# Editing a minibinder for an oxidoreductase-like domain-containing protein

The target is an oxidoreductase-like domain-containing protein from Gammaproteobacteria, or possibly one domain of it.

Target sequence: MKPDVRIAMQQFIDQARETFPFGRPEAEVCNGPCDGCSMKLLAFLETELDDWESRIASGDRPGLAEFSRLMRTSRKIARVLHRGGLMDALPDR

Starting binder, 66 residues: DIKEAARELREKLSKILESAKSEDEFLQLTVEYVIRFVKEQGNSFRAFLMALEVLEEMIEEYKKKN

Folding the sequences together gives this model.
């Protein structure tokens, strides 16, 4: 079986959508001031994931640079949410 | 114990890094394993954050070697 980075990117997108609280109300995500708020970061990440999904469906093939950037962005946003305690405190769905 | 699982993840990803025949193979195998790891840990945010940290390290190491 030949490797396909588009499959890998789609798999990551699917897992990220399952893990991050996209679509949650601001009150459930932010508890306090929203300077650099989790909601803006979540919206940014969701847009990046949607864009990649469209790009790989069109035949784009992400490489190391693209995966590295997306992983770093995802980790930074995850750390912000984790610092707020919201990801561990909220049940999945 | 999530720390022990993370050590095993790092060992497995390092093995993939050393054996992969191409960048595409490296990416597919490492991402696939990371996602399996996260699912096995219950899809927890903590497991996902840890797995991303390890994968970033492996990608950087791969870039240095190639």
């Amino acid at each position: 079986m030949k490797p396909d980075v588009r499959i890998a990117m789609q798999q990551f997108i699917d897992q990220a959508r399952e893990t991050f609280p996209f679509g949650r109300p601001e009150a459930e995500v932010c508890n306090g001031p929203c300077d650099g708020c989790s909601m803006k970061l979540l919206a940014f990440l969701e847009t990046e994931l949607d864009d990649w999904e469209s790009r790989i469906a069109s035949g784009d093939r992400p490489g190391l640079a693209e995966f590295s950037r997306l992983m770093r962005t995802s980790r930074k946003i995850a750390r912000v949410l984790h610092r707020g305690g919201l990801m561990d405190a909220l049940p999945d769905r | 114990d999530i720390k022990e699982a993370a050590r095993e993840l790092r060992e497995k990803l390092s093995k993939i890094l050393e054996s992969a025949k191409s960048e595409d193979e490296f990416l597919q195998l490492t991402v696939e394993y990371v996602i399996r790891f996260v699912k096995e840990q219950g899809n927890s945010f903590r497991a996902f954050l840890m797995a991303l940290e390890v994968l970033e390290e492996m990608i950087e190491e791969y870039k240095k070697k190639n």

The site spans two helical stretches of the target, around V5–T19 and L64–M87, and neighboring loops. All structures and binding effects here are computed predictions, not measurements.

Each step edits the parent, the best design so far, and edits carry forward only where stated. Edited residues belong to the binder, and the residues they touch belong to the target.

## Step 1: F26S, N43R, E53I, E56Q

Binder F26 touches target L64, N43 hydrogen-bonds to Q15, E53 touches R75, and E56 forms a salt bridge with R75. What follows from replacing all four?

Prediction: The modelled interaction gets much weaker. S26 loses L64, while R43 pairs with E18, I53 keeps R75, and Q56 hydrogen-bonds to S68. Losing aromatic packing and acidic charge may be responsible.

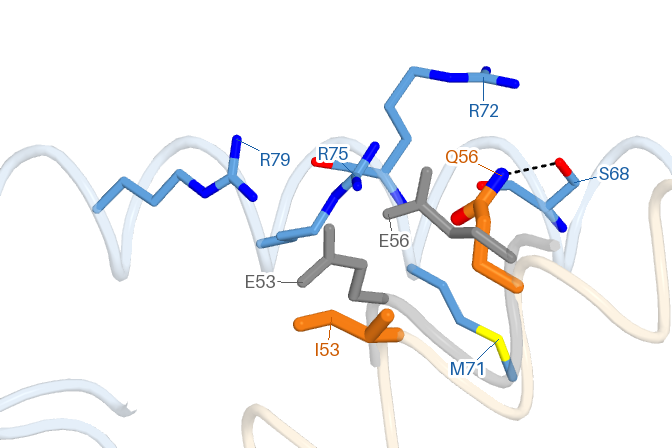
E56Q and E53I, with old side chains gray and new ones orange, near target S68, R72 and R75 in blue. Throughout, dashed lines are the polar contacts of just the one model drawn; the text goes by what most predictions agree on, which may be fewer bonds.

## Step 2: D24F, L27N, L55I, E60S

In binder helix 2, D24 pairs with R61 and L27 touches V5, G63, L64 and F67. In helix 3, L55 meets M71 and E60 grazes the target. How do these edits fare?

Prediction: They are tolerated. F24 lies against R61–G63, N27 hydrogen-bonds to the P62 and G63 backbone, I55 adds F67, and S60 sits free. New contacts may offset lost ones.

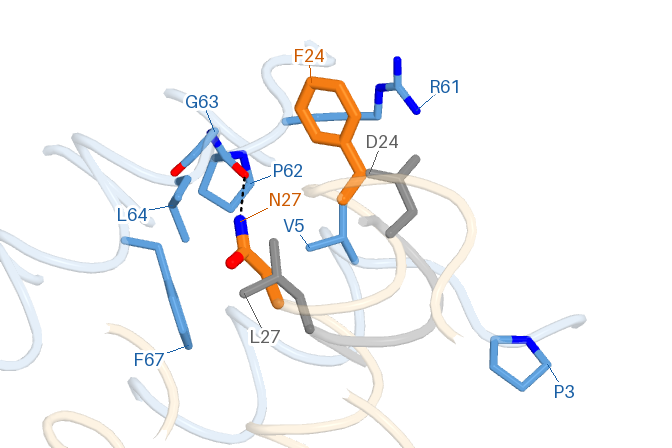
L27N and D24F near target R61, P62, G63 and F67.

## Step 3: L27F, L49E, L52R

Binder L27 lies near L64, L49 touches R75 and H82, and L52 touches F12, S74 and R75. What happens without these leucines?

Prediction: The effect is strongly negative. F27 retains only L64 and E49 only R75. R52 leaves F12 and approaches R72, suggesting lost hydrophobic packing and charge repulsion.

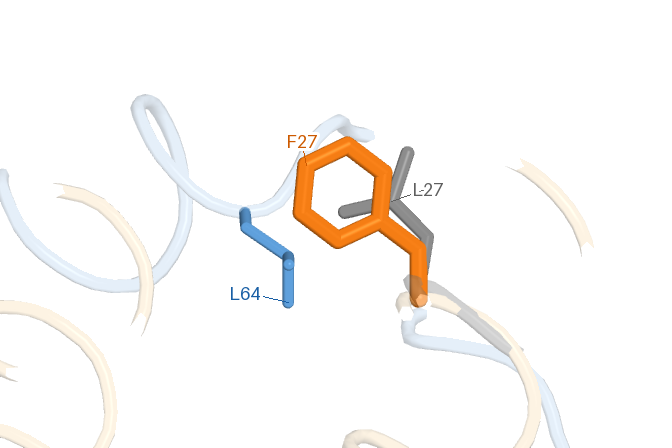
L27F beside target L64, with the old binder overlaid on the new pose.

## Step 4: I2M, I35V, F48Y

Binder I2 lies outside the interface, I35 touches Q11 and Q15, and F48 meets F12, Q15, A16, T19 and F20. What do these conservative edits do?

Prediction: The design is more likely to bind, by the model, and becomes the parent. M2 stays free, V35 keeps both partners, and Y48 touches T19, F20, S74 and A78. Spanning both target helices may help, though no edit is isolated.

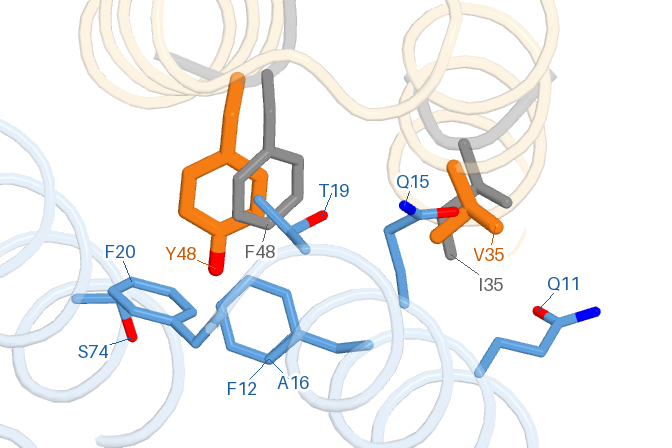
F48Y and I35V near target Q11, Q15, F20 and S74.

## Step 5: E25L, V31W, N43H, R46V

Binder E25 touches P3, V31 sits against A8, F12 and F67, N43 bonds to Q15, and R46 is free. How does the interface respond?

Prediction: The set is very damaging. W31 trades F67 for Q11, H43 loses the hydrogen bond, and L25 and V46 change no contacts. Other helix 2 contacts disappear, so tryptophan's bulk may displace that helix.

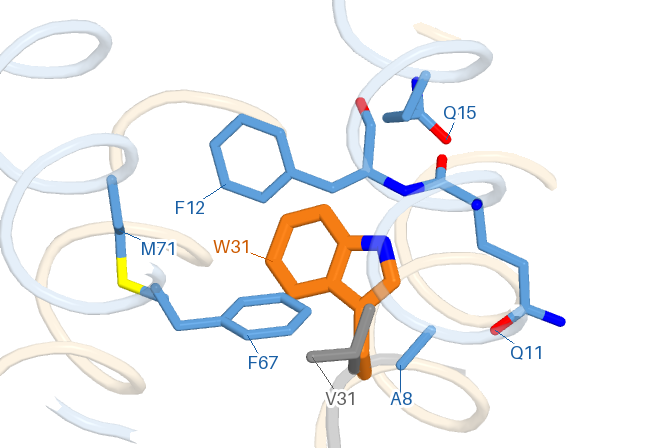
V31W among target A8, Q11, F12 and F67.

## Step 6: E25L, L49F, K63E

Binder E25 meets P3, K63 meets L64, and L49 touches R75, A78 and R79. Which way do these edits move the design?

Prediction: The modelled interaction gets weaker. L25 and E63 keep their partners, but F49 retains only R79. A rigid ring may fit this spot poorly.

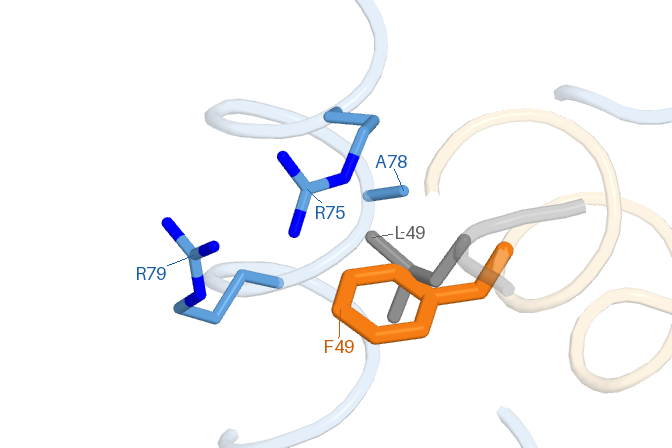
L49F near target R75, A78 and R79.

## Step 7: N43R, F45Y, R46L, E53R

Binder N43 bonds to Q15, F45 nestles among residues including F20, A78 and L81, R46 is free, and E53 touches R75. Does replacing them matter?

Prediction: There is little net effect. Y45 loses much packing but bonds to the T19 backbone, L46 gains H82, R53 keeps R75, and R43 nears like-charged R24. Gains may balance losses.

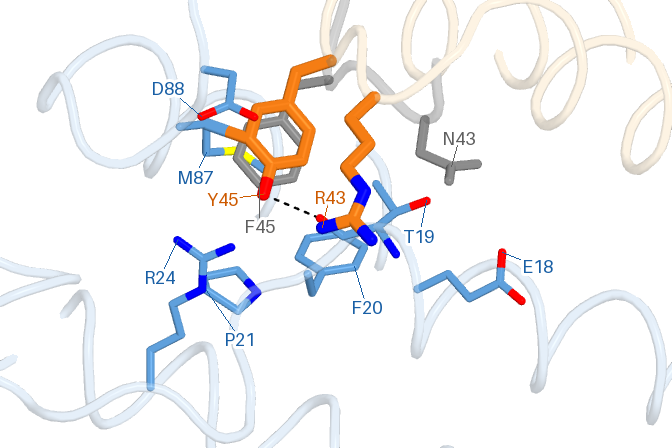
F45Y and N43R near target T19, R24 and M87.

## Step 8: D24Y, Q28R, Y62F

Binder D24 pairs with R61, Q28 bonds to the D4 backbone, and Y62 touches L64. What comes of altering their polar groups?

Prediction: The edits are tolerated. Both polar links vanish, while packing against P3, V5 and L64 persists, suggesting those links contribute little.

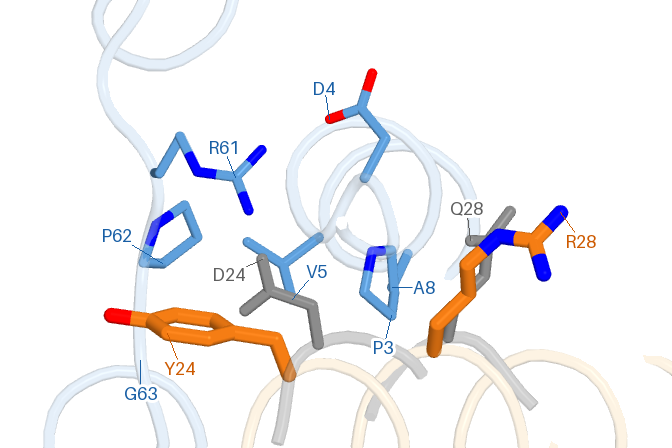
Q28R and D24Y near target P3, D4, V5 and R61.

## Step 9: V38I, Q41N, F45L, L49I

Binder V38 touches Q15, Q41 is free, and F45 and L49 both meet A78. What does reshaping them do?

Prediction: The effect is positive, and this becomes the parent. I38 keeps Q15, N41 stays free, L45 trades L86 for M87, and I49 trades R75 for H82. Binder Y48 gains F12 and A16, so the whole hydrophobic cluster may settle better.

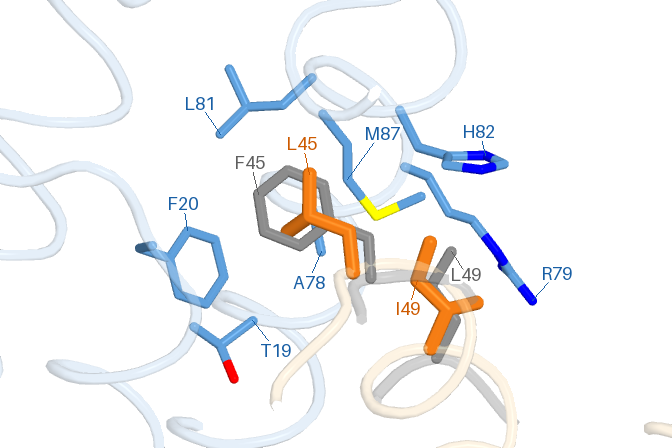
F45L and L49I near target F20, A78, H82 and M87.

## Step 10: N43E, E56D, E60L, K63R

Binder N43 bonds to Q15, E56 now pairs with R72, E60 is free, and K63 touches L64. What if the charges are rearranged?

Prediction: Modelled binding holds steady. D56 pairs with both R72 and R75, perhaps offsetting repulsion between E43 and target E18. L60 grazes R72, and R63 keeps L64.

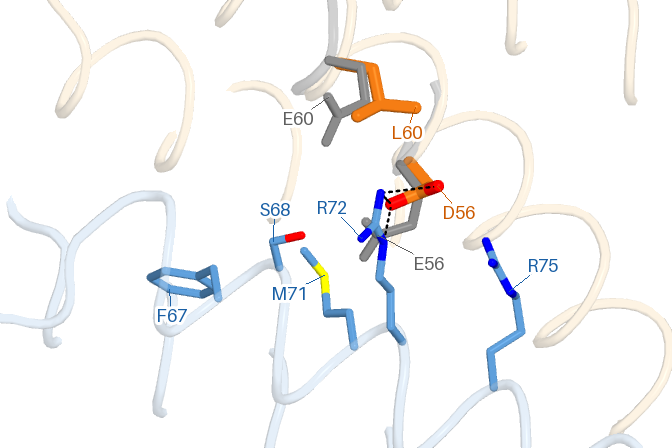
E56D and E60L near target S68, R72 and R75.

## Step 11: F26Y, I38Y, Y48Q

Binder F26 touches L64, I38 touches Q15, and Y48 spans both target helices. What does redistributing the aromatic rings do?

Prediction: The design is far less likely to bind, by the model. Q48 retains only T19, Y26 hardly reaches L64, and Y38 keeps Q15. Polar glutamine probably suits the surface around F12 and F20 poorly.

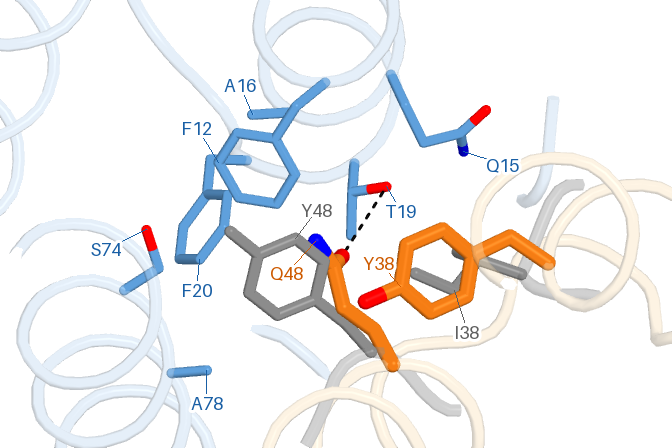
Y48Q and I38Y near target F12, Q15, T19 and F20.

## Step 12: E32A, G42S, I49A, E53L

Binder E32 grazes Q11, G42 is free, I49 touches A78, R79 and H82, and E53 pairs with R79. How much do these residues matter?

Prediction: Their replacement is tolerated. A32 and S42 change no contacts, A49 only brushes the target, and L53 rests against R75, possibly compensating.

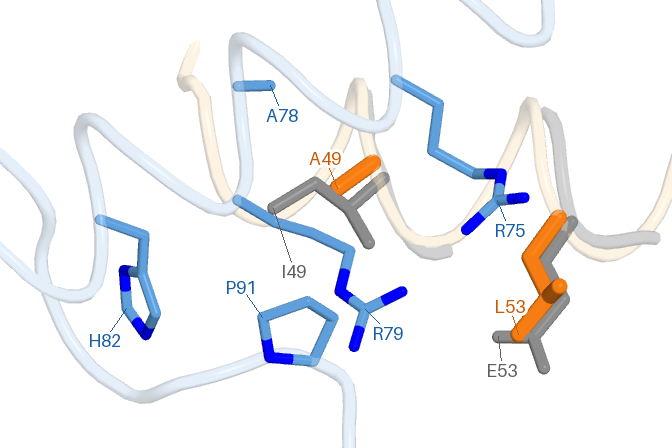
I49A and E53L near target R75, A78, R79 and H82.

## Step 13: E23V, R46Q, Y48W, L55F

Binder E23 bonds to the L64 backbone, R46 grazes H82, Y48 bonds to S74, and L55 touches M71. How does this combination fare?

Prediction: It is damaging. V23 loses its hydrogen bond, and W48 leaves S74 and A78 while bonding to T19. Q46 remains peripheral and F55 keeps M71. The lost backbone bond or added bulk may explain it.

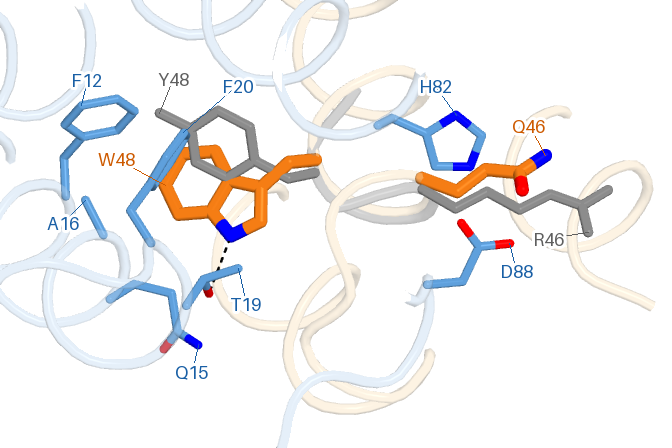
Y48W and R46Q near target F12, T19, H82 and D88.

## Step 14: E32A, G42Y, E56D

Binder E32 grazes Q11, loop residue G42 is free, and E56 engages S68 and R72. What happens with these replaced?

Prediction: The effect is neutral. A32 and Y42 add no contacts. D56 pairs with R72 and R75, perhaps balancing binder E53's lost bridge to R79.

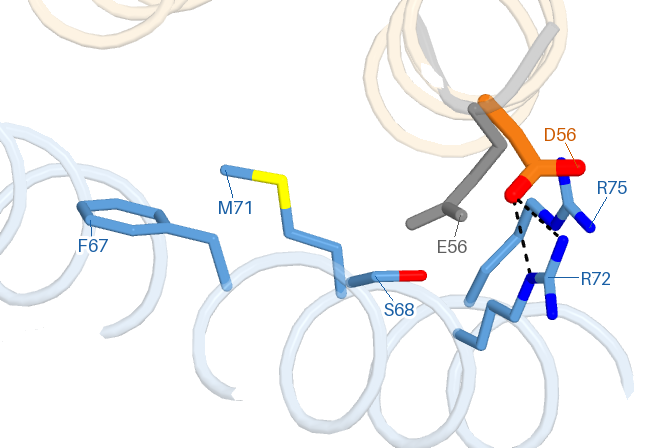
E56D near target S68, R72 and R75.

## Step 15: E25V, G42R, Y48L, K63W

Binder E25 touches P3, G42 is free, Y48 spans both target helices, and K63 meets L64. What is the net result?

Prediction: Modelled binding barely moves. V25 and R42 change no contacts. L48 keeps only T19 and F20, which may suffice as W63 adds S68.

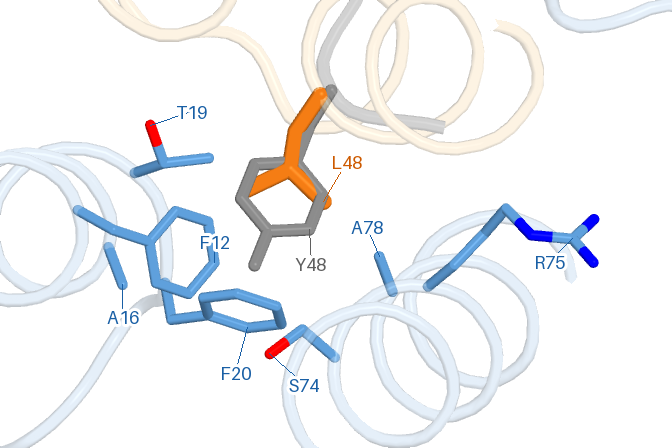
Y48L near target F12, T19, F20 and S74.

## Step 16: R10K, Y48F, E61K, K64A

Of these binder residues, only Y48 contacts the target, including a hydrogen bond to S74. Does its hydroxyl matter?

Prediction: The edits are tolerated. F48 keeps the same packing partners and the others stay free, so the hydroxyl appears dispensable.

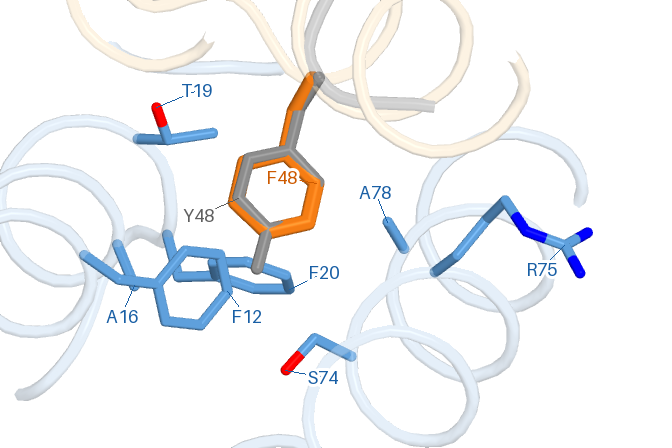
Y48F near target F12, F20, S74 and A78.

## Step 17: D24L, E32T, S44W

Binder D24 pairs with R61, E32 grazes Q11, and loop residue S44 brushes T19 and M87. What do these edits bring?

Prediction: The modelled interaction gets weaker, although T32 bonds to Q11 and W44 reaches D88 and A89. L24 loses the salt bridge, but that was tolerated earlier. W44 may disturb the loop, since binder N43 loses its backbone bond to T19.

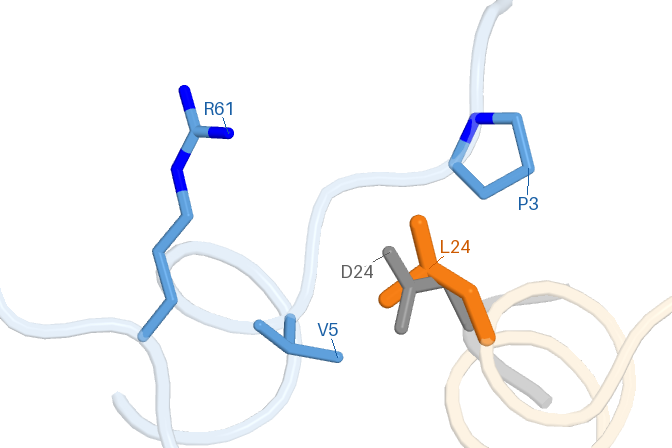
D24L near target P3, V5 and R61.

## Step 18: K39E, Y48L, K63W

Binder K39 grazes Q15, Y48 spans both target helices, and K63 touches L64. How do two familiar edits fare alongside a charge reversal?

Prediction: The effect is neutral. E39 stays peripheral, L48 keeps T19 and F20, and W63 adds A65 and S68, possibly making up for lost packing.

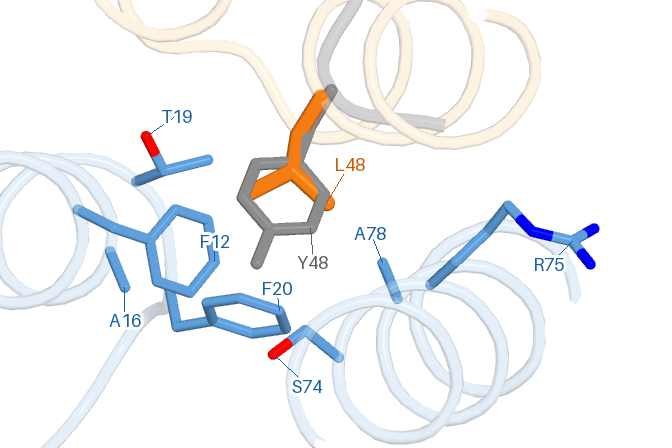
Y48L near target T19, F20, S74 and A78.

## What this target wants

The best design comes from step 9 and carries I2M, I35V, V38I, Q41N, F45L, F48Y and L49I. By the model, it is far more likely to bind than the start.

Final sequence: DMKEAARELREKLSKILESAKSEDEFLQLTVEYVVRFIKENGNSLRAYIMALEVLEEMIEEYKKKN

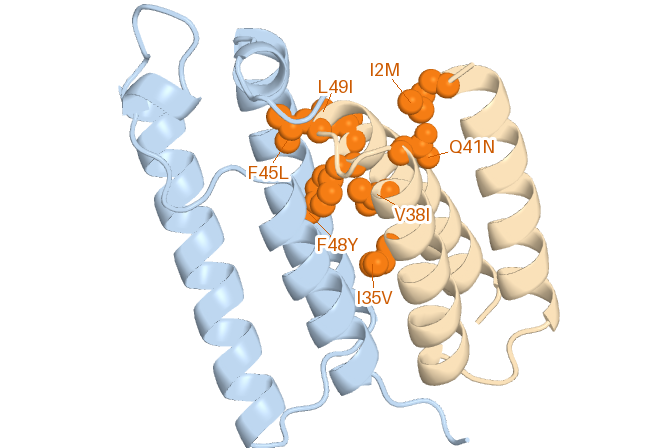
The final complex, with the target pale blue, the binder pale orange and changed side chains as orange spheres.

Because edits came in groups, preferences at single positions are inferences. The predictions favor a hydrophobic cluster at binder 45, 48, 49 and 52, facing target F12, F20, A78 and their neighbors. Leucine suits 45 and 52, and isoleucine suits 49, with alanine tolerated. Position 48 accepts tyrosine, phenylalanine or, alongside W63, leucine.

They also favor keeping binder E23 and F26 against target L64, a compact valine at 31, and an acid at 56 near target R72 and R75. The salt bridges from binder 24 and 53 appear optional.

The predictions disfavor sets that put glutamine at binder 48 or arginine at 52, replace F26, place glutamate or phenylalanine at 49, or introduce tryptophan at 31, 44 or 48.